# Reading a minibinder's interface with an acyl carrier protein

A surface that mixes greasy side chains with charged ones poses a chemical problem: a binder must cover the nonpolar patches without stranding nearby charges away from water. The site examined here, on an acyl carrier protein from Acidobacteriota, was such a surface, with phenylalanines and leucines lying among several carboxylates and an arginine.

Target sequence (possibly one domain of the protein): MTPTQETIRQTLAPMALAPLPDDEEVSLFEAGVLDSFGLLEAIARLETAFGVKVPDADLVPRRFETLGKIERYFESRRSVAAG

Starting minibinder, 94 residues: SEEEKKRILRAMKFFALNFVEIVVEGPEVSPSKIARYEKELEEFIEYAARRGYKHVRELMDEIHKAILENAGKPEEELARIILERAEELWEEYQ

The predicted pose of the binder on its target:
């Protein structure tokens, strides 16, 4: 597990409505882990954890609906912010 | 508070883009996705009303109308139009 994925799981675990899936490609909505409110709060917490801002235009379910997508999104943002 | 206002507006934009996704997906969208959207949107609207943002229901109704009026456009263009519309409506409300 990458450090980024570990941070994501640690951030989401307190707010998860069901167990976080081991499979990073499972929909968090379909698995019942988060609802839309939960996802918005998760994104806010992840912005703080990673020190980046998610633009409003990126706030779509498809970018954040799986742990893998969340990891890829924040890794791309951290790379841009660092670079 | 100003922080709470920002959170409410951000939530309105999120739900707006969620509906854009549903409209773009079209007849292939699952009924459970629609039902989840409707349930969660109602919960958000009720939450916002309890916090003093009673017009959020009307604002979301206007946003939904705008999405449907522009439904034939490419998703990126539709999203851009709808985010701008949400800002306009929010500022009129303030």
């Amino acid at each position: 597990m990458t450090p980024t994925q570990e941070t994501i799981r640690q951030t989401l675990a307190p707010m998860a409505l069901a167990p976080l899936p081991d499979d990073e490609e499972v929909s968090l909505f379909e698995a019942g882990v988060l609802d839309s409110f939960g996802l918005l709060e998760a994104i806010a917490r992840l912005e703080t954890a990673f020190g980046v801002k998610v633009p409003d235009a990126d706030l779509v379910p498809r970018r954040f609906e799986t742990l893998g997508k969340i990891e890829r999104y924040f890794e791309s943002r951290r790379s841009v912010a660092a670079g | 508070s100003e922080e709470e206002k920002k959170r409410i507006l951000r939530a309105m934009k999120f739900f707006a883009l969620n509906f854009v996704e549903i409209v773009v997906e079209g007849p292939e969208v699952s009924p459970s996705k629609i039902a989840r959207y409707e349930k969660e949107l109602e919960e958000f609207i009720e939450y916002a009303a309890r916090r003093g943002y009673k017009h959020v229901r009307e604002l979301m109704d206007e946003i939904h109308k705008a999405i449907l009026e522009n439904a034939g456009k490419p998703e990126e263009e539709l999203a851009r139009i709808i985010l701008e519309r949400a800002e306009e409506l929010w500022e009129e409300y303030q």

Every structure and every effect on binding described here was computed, and none was measured. A script chose the swaps, and each mutant was built on the running best and compared with it. Residues belong to the binder unless they are identified as the target's.

## S30K+F44L+A79Q+Y93S

F44, on helix 2, lay against target F37. S30, in a loop, and A79 and Y93, on helix 4, had no steady partners.

The mutant outperformed the starting design in silico and became the running best. L44 still met target F37, K30 formed a salt bridge with target E30, Q79 grazed target V60 and R62, and S93 stayed clear. E21 also gained a hydrogen bond to the backbone of target R62. The new charge pair may have helped, but no single swap could be credited.

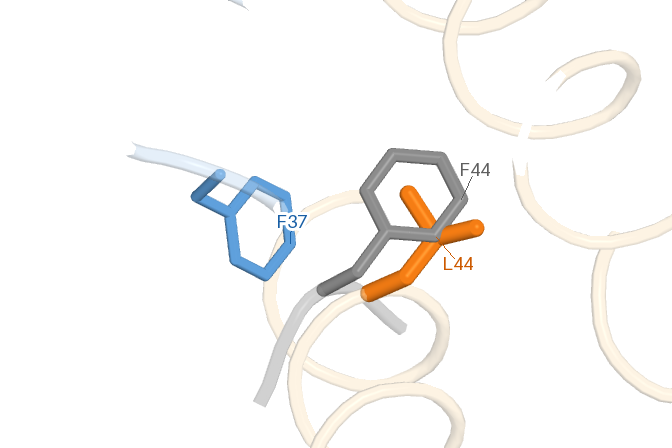
F44L beside target F37, with the old side chain in gray, the new one in orange and the target in blue. Here and below, any dashes link polar atoms that lie close in one sampled model; the text goes by what most predictions agree on, which may be fewer bonds.

## R10M+E21L

Both positions lay on helix 1. R10 formed salt bridges with target E47 and D56, hydrogen-bonded to the backbone of target V54, and sat against target L59, near target K53. E21 touched target P61 and held target R62 by a salt bridge and a backbone hydrogen bond.

The predicted loss was large. M10 retained only the contact with target L59, while L21 rested on target V60, P61 and R62. Nonpolar side chains can fill space but cannot pair with charges, so the missing polar bonds were the likely cost.

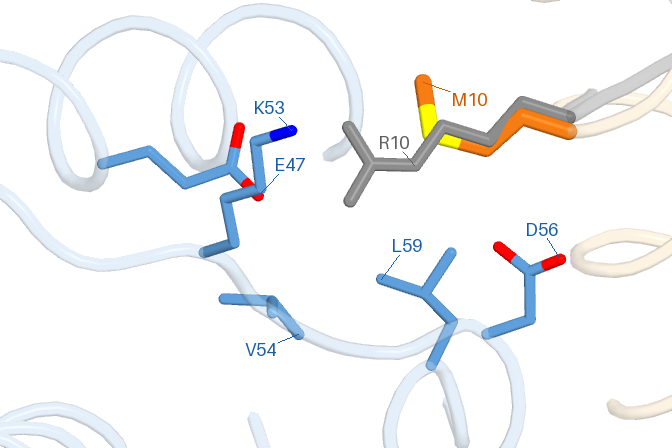
R10M with target E47, K53, V54, D56 and L59.

## F15Y+E40Q

F15, on helix 1, leaned on target S36. E40, on helix 2, hydrogen-bonded to that serine's side chain and backbone, despite lying close to the like charge of target D35.

The modelled interaction got weaker. Y15 still touched target S36, and Q40 kept one hydrogen bond to it but lost the backbone bond. R10 and E21 also shed contacts. A carboxylate accepts backbone hydrogen bonds more strongly than an amide, which may have mattered more than relieving repulsion, although the tyrosine could share the blame.

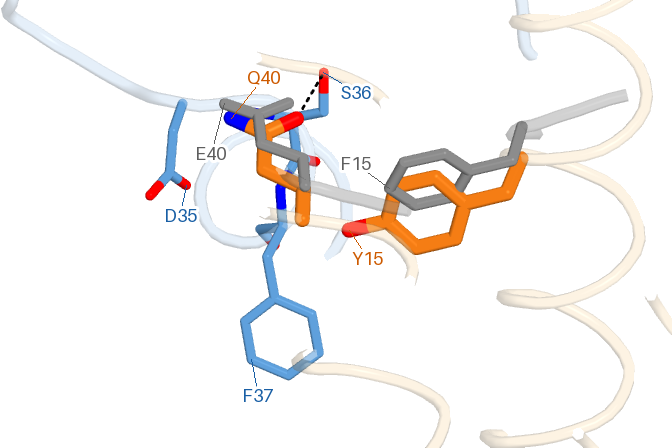
E40Q and F15Y with target D35, S36 and F37.

## F14S+Q79E

F14, on helix 1, nestled among target S36, L40, L59 and P61. Q79 only brushed target V60 and R62.

This pair underperformed in silico. S14 touched target L40 and hydrogen-bonded to the backbone of target L59, while E79 remained marginal and E21 lost some contacts. A small hydroxyl probably could not make up for the nonpolar surface that the ring had covered.

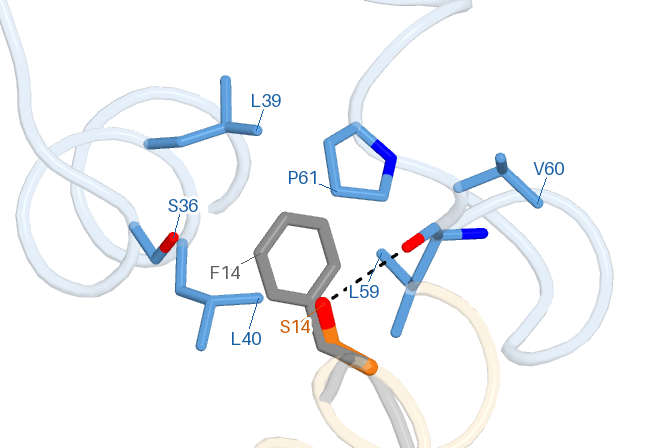
F14S with target S36, L39, L40, L59, V60 and P61.

## K13R+E21Q

K13, on helix 1, formed a salt bridge with target D56, while E21 engaged target P61 and R62.

The combination was predicted to be damaging. R13 preserved the salt bridge, but Q21 merely rested against target R62, without either polar bond. Because glutamine is nearly the shape of glutamate, the missing charge was the likelier cause.

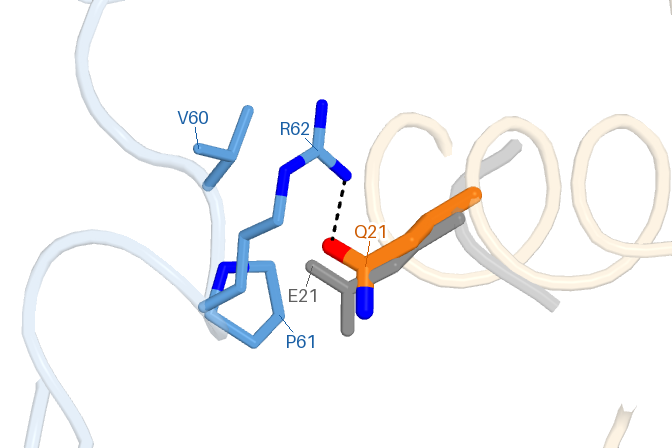
E21Q with target V60, P61 and R62.

## N18K

N18, on helix 1, touched only target P61.

This swap brought a predicted gain and was carried forward. K18 kept the proline contact and added a hydrogen bond to target S36, and L17 now reached target P61 too. Lysine's length apparently let it do two jobs, laying its hydrocarbon stem on the proline while its amine found the serine.

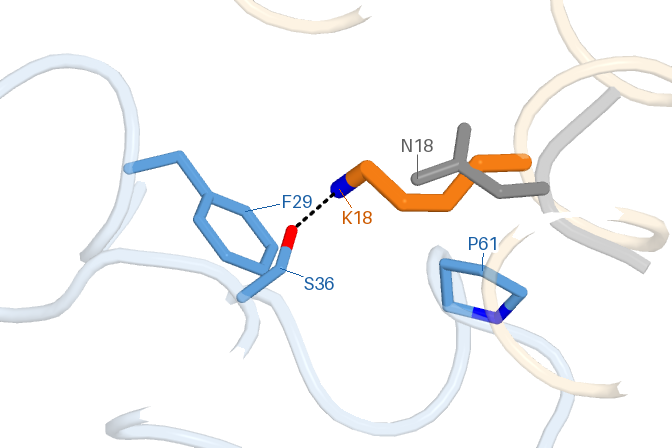
N18K with target F29, S36 and P61.

## F15L+R36H+E40P+L44E

F15 touched target S36. Along helix 2, R36 skimmed target F29 and E30, E40 hydrogen-bonded to target S36, and L44 lay against target F37.

The modelled interaction got much weaker. H36 settled against target F29 and E30, but L15 and P40 hardly reached target S36. E44 touched target S36 and F37 and bonded to the latter's backbone. Proline removed the hydrogen bonds at position 40 and may have strained the helix, while glutamate put a charge beside an aromatic ring. Any of the four swaps could have contributed.

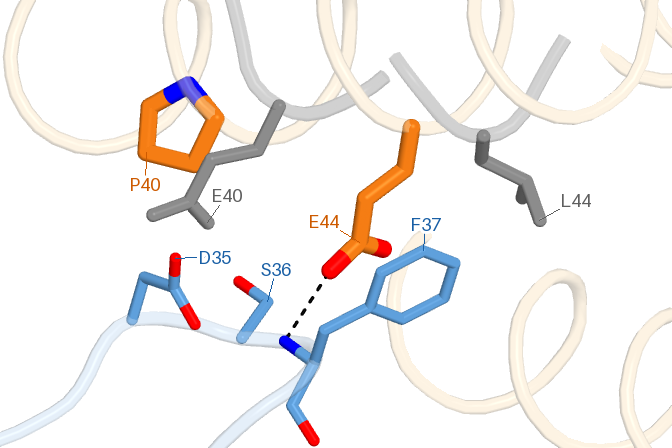
E40P and L44E with target D35, S36 and F37.

## L17I

L17, on helix 1, covered target V60 and P61.

The mutant underperformed the running best in silico. I17 touched the same two residues, so the contacts did not explain the result. Isoleucine branches closer to the backbone and favors helices less than leucine does, which may have played a part.

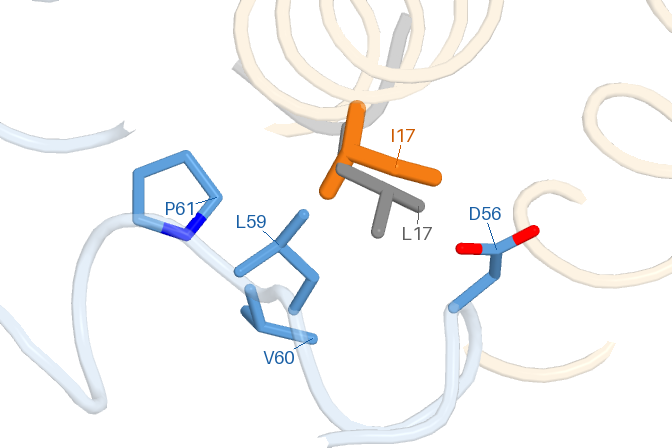
L17I with target D56, L59, V60 and P61.

## F14L+E21S+L44P+E75Q

F14 sat among target S36, L39, L40, L59 and P61, and L44 met target F37. E21 and E75, the latter on helix 4, both formed salt bridges with target R62.

A large predicted loss followed, and the mutant could not be placed reliably on the target. No new contacts could be read. Shrinking the central ring, removing two acids and putting proline in a helix were all plausible causes.

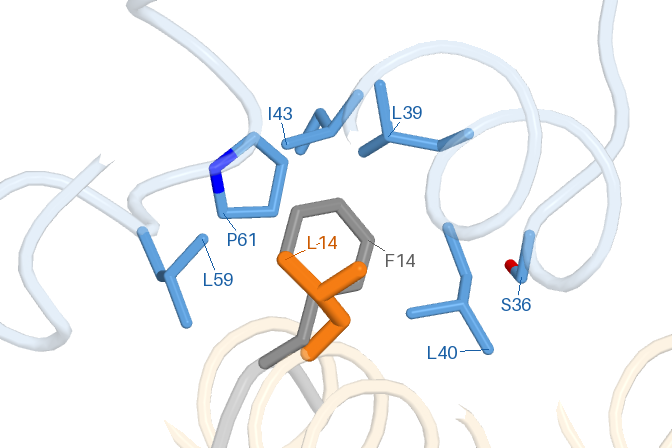
F14L with target S36, L39, L40, I43, L59 and P61.

## K13H+L59I

K13 paired with target D56. The binder's own L59, on helix 3, had no steady contact with the target.

Together the swaps were predicted to be advantageous, and both entered the running best. H13 hydrogen-bonded to target D56, and I59 stayed out of the interface. F15 and E40 gained contact with target F37, while L17 left target P61 and E43 no longer crowded target D35. A small shift in seating may explain the gain, though neither swap was tested alone.

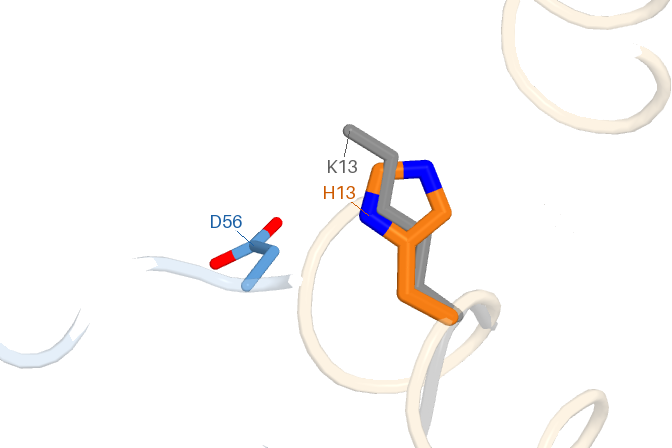
K13H with target D56.

## E43M

E43, on helix 2, lay against target F37.

Methionine was predicted to be tolerated, with essentially no change, so the running best kept E43. M43 made the same contact. Glutamate's hydrocarbon stem may already have supplied what the ring needed from this position.

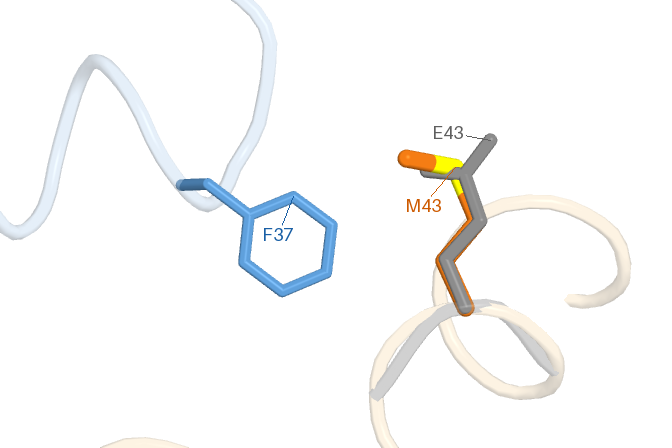
E43M with target F37.

## F15L+V29A

F15 now touched target S36 and F37, whereas V29, in a loop, had no steady partner.

The modelled interaction got stronger, making this mutant the running best. L15 touched only target F37, and A29 made no steady contact. A11 newly met target F37 and F14 reached target F29, although R10 and H13 both let go of target D56 and K33 approached the like charge of target R62. The smaller leucine perhaps let helix 1 settle differently against the aromatic rings. F15L had earlier appeared in a much weaker mutant, a reminder that a combined result does not judge each swap.

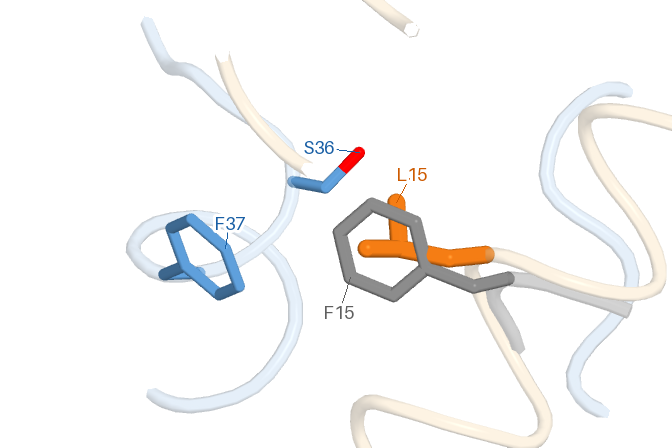
F15L with target S36 and F37.

## F14H+L17F+E21D+E75P

F14 contacted target F29, S36, L40, L59 and P61, and L17 touched target V60. E21 lay on target P61 and bonded to the backbone of target R62, whose charge paired with E75.

These swaps were predicted to be severely damaging, and no dependable binding arrangement emerged. A polar ring in a greasy pocket, extra bulk at 17, a shorter acid and a helical proline could each have contributed.

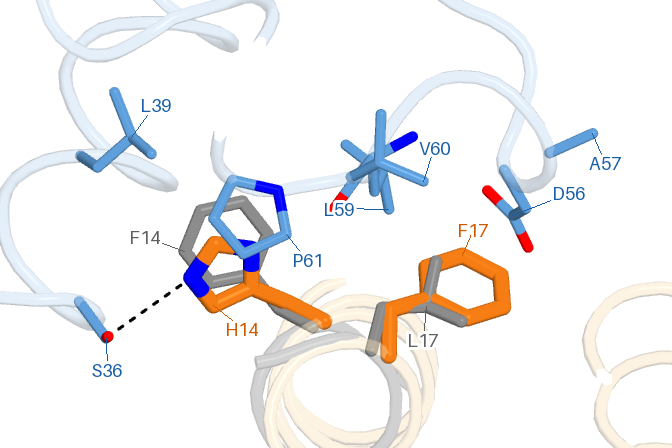
F14H and L17F with target S36, L39, D56, A57, L59, V60 and P61.

## A11W+L15Y

A11 and L15, one turn apart on helix 1, both touched target F37.

The mutant underperformed by a wide margin in silico. W11 reached target F37 and L40, but Y15 met target S36 instead of F37. F14 lost target F29 and E40 lost target F37, while R10 and L17 regained earlier contacts. Two bulky rings probably disturbed the close fit, outweighing the added surface.

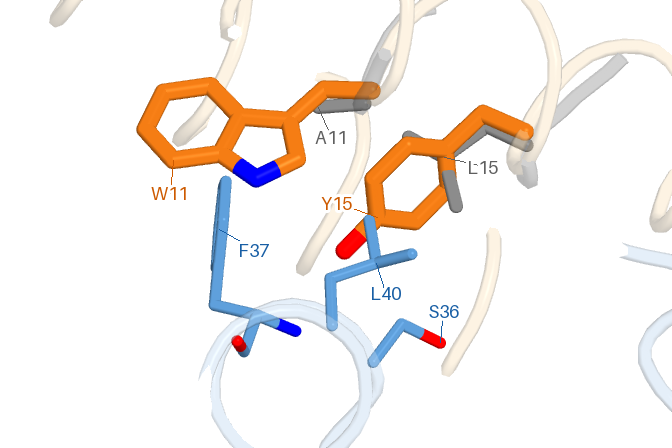
A11W and L15Y with target S36, F37 and L40.

## K18R+E21G+E40L+L44E

K18 and E40 both hydrogen-bonded to target S36. E21 engaged target P61 and R62, and L44 rested on target F37.

The result was a steep predicted loss, with the binder's position too uncertain to assign contacts. Leucine could not reproduce E40's hydrogen bonds, glycine removed a side chain from a helix, and glutamate again replaced a nonpolar contact. Their individual shares, and that of K18R, remained unknown.

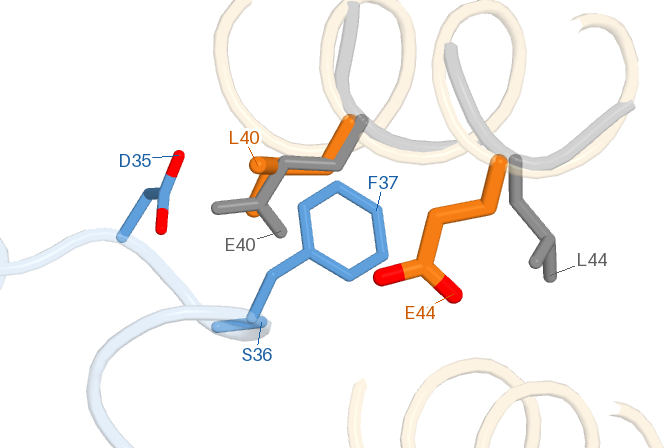
E40L and L44E with target D35, S36 and F37, the mutant laid onto the earlier design's pose.

## E40D

E40 hydrogen-bonded to the side chain and backbone of target S36 and touched target F37, close to target D35.

Removing one methylene made the modelled interaction far weaker. D40 kept both hydrogen bonds and the nearby like charge, but lost target F37. L15 also left that ring and R36 left target F29, while R10 and H13 regained target D56. The shorter side chain probably held the serine only by shifting the binder away from its aromatic contacts.

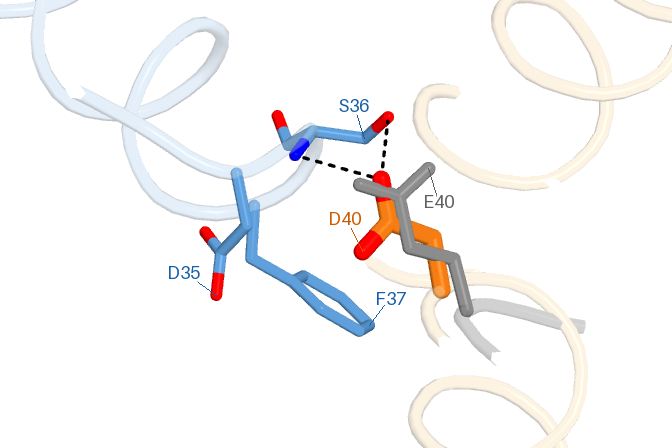
E40D with target D35, S36 and F37.

## E25F+K30L

E25, on helix 1, formed a salt bridge with target R62. K30 made only glancing contact with target E30.

The pair was predicted to be strongly damaging. Neither F25 nor L30 found a steady partner, and L15 lost target F37, though contacts with target D56 returned. Trading a salt bridge for unpartnered greasy side chains was the likely cost.

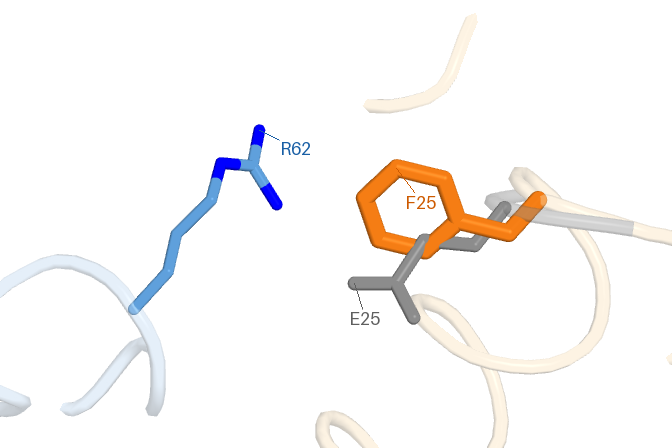
E25F with target R62.

## The final design

The best design overall carried K13H+F15L+N18K+V29A+S30K+F44L+L59I+A79Q+Y93S. It far outperformed the starting design in silico, and its interface was predicted with confidence.

Final sequence: SEEEKKRILRAMHFLALKFVEIVVEGPEAKPSKIARYEKELEELIEYAARRGYKHVREIMDEIHKAILENAGKPEEELQRIILERAEELWEESQ

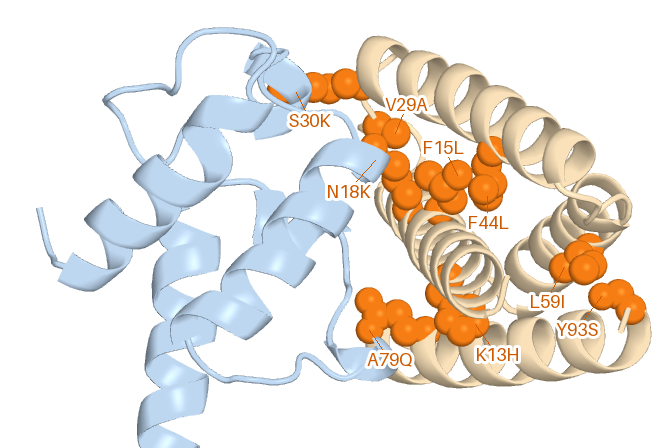
The final complex, with the target in pale blue, the binder in pale orange and side chains that differ from the start as orange spheres.

## What this target wants from a binder

The predictions favored a nonpolar center, with F14 among target F29, L40, L59 and P61, leucine at 17 against target V60, and compact A11, L15 and L44 around target F37. Position 43 accepted either glutamate or methionine.

Around that center, they favored long polar side chains. K18 and E40 hydrogen-bonded to target S36, R10 paired with target E47, and the acids E21, E25 and E75 gathered at target R62. Contact with target D56 appeared dispensable. The evidence was clearest for positions 17, 18 and 40, where single swaps altered the outcome; the other preferences rested on contacts and combined swaps.

The predictions disfavored aspartate at 40 and isoleucine at 17. Less directly, they argued against replacing F14, removing the charges at 10, 21 or 25, crowding 11 and 15 with tryptophan and tyrosine, placing an acid at 44, and putting proline in the interface helices.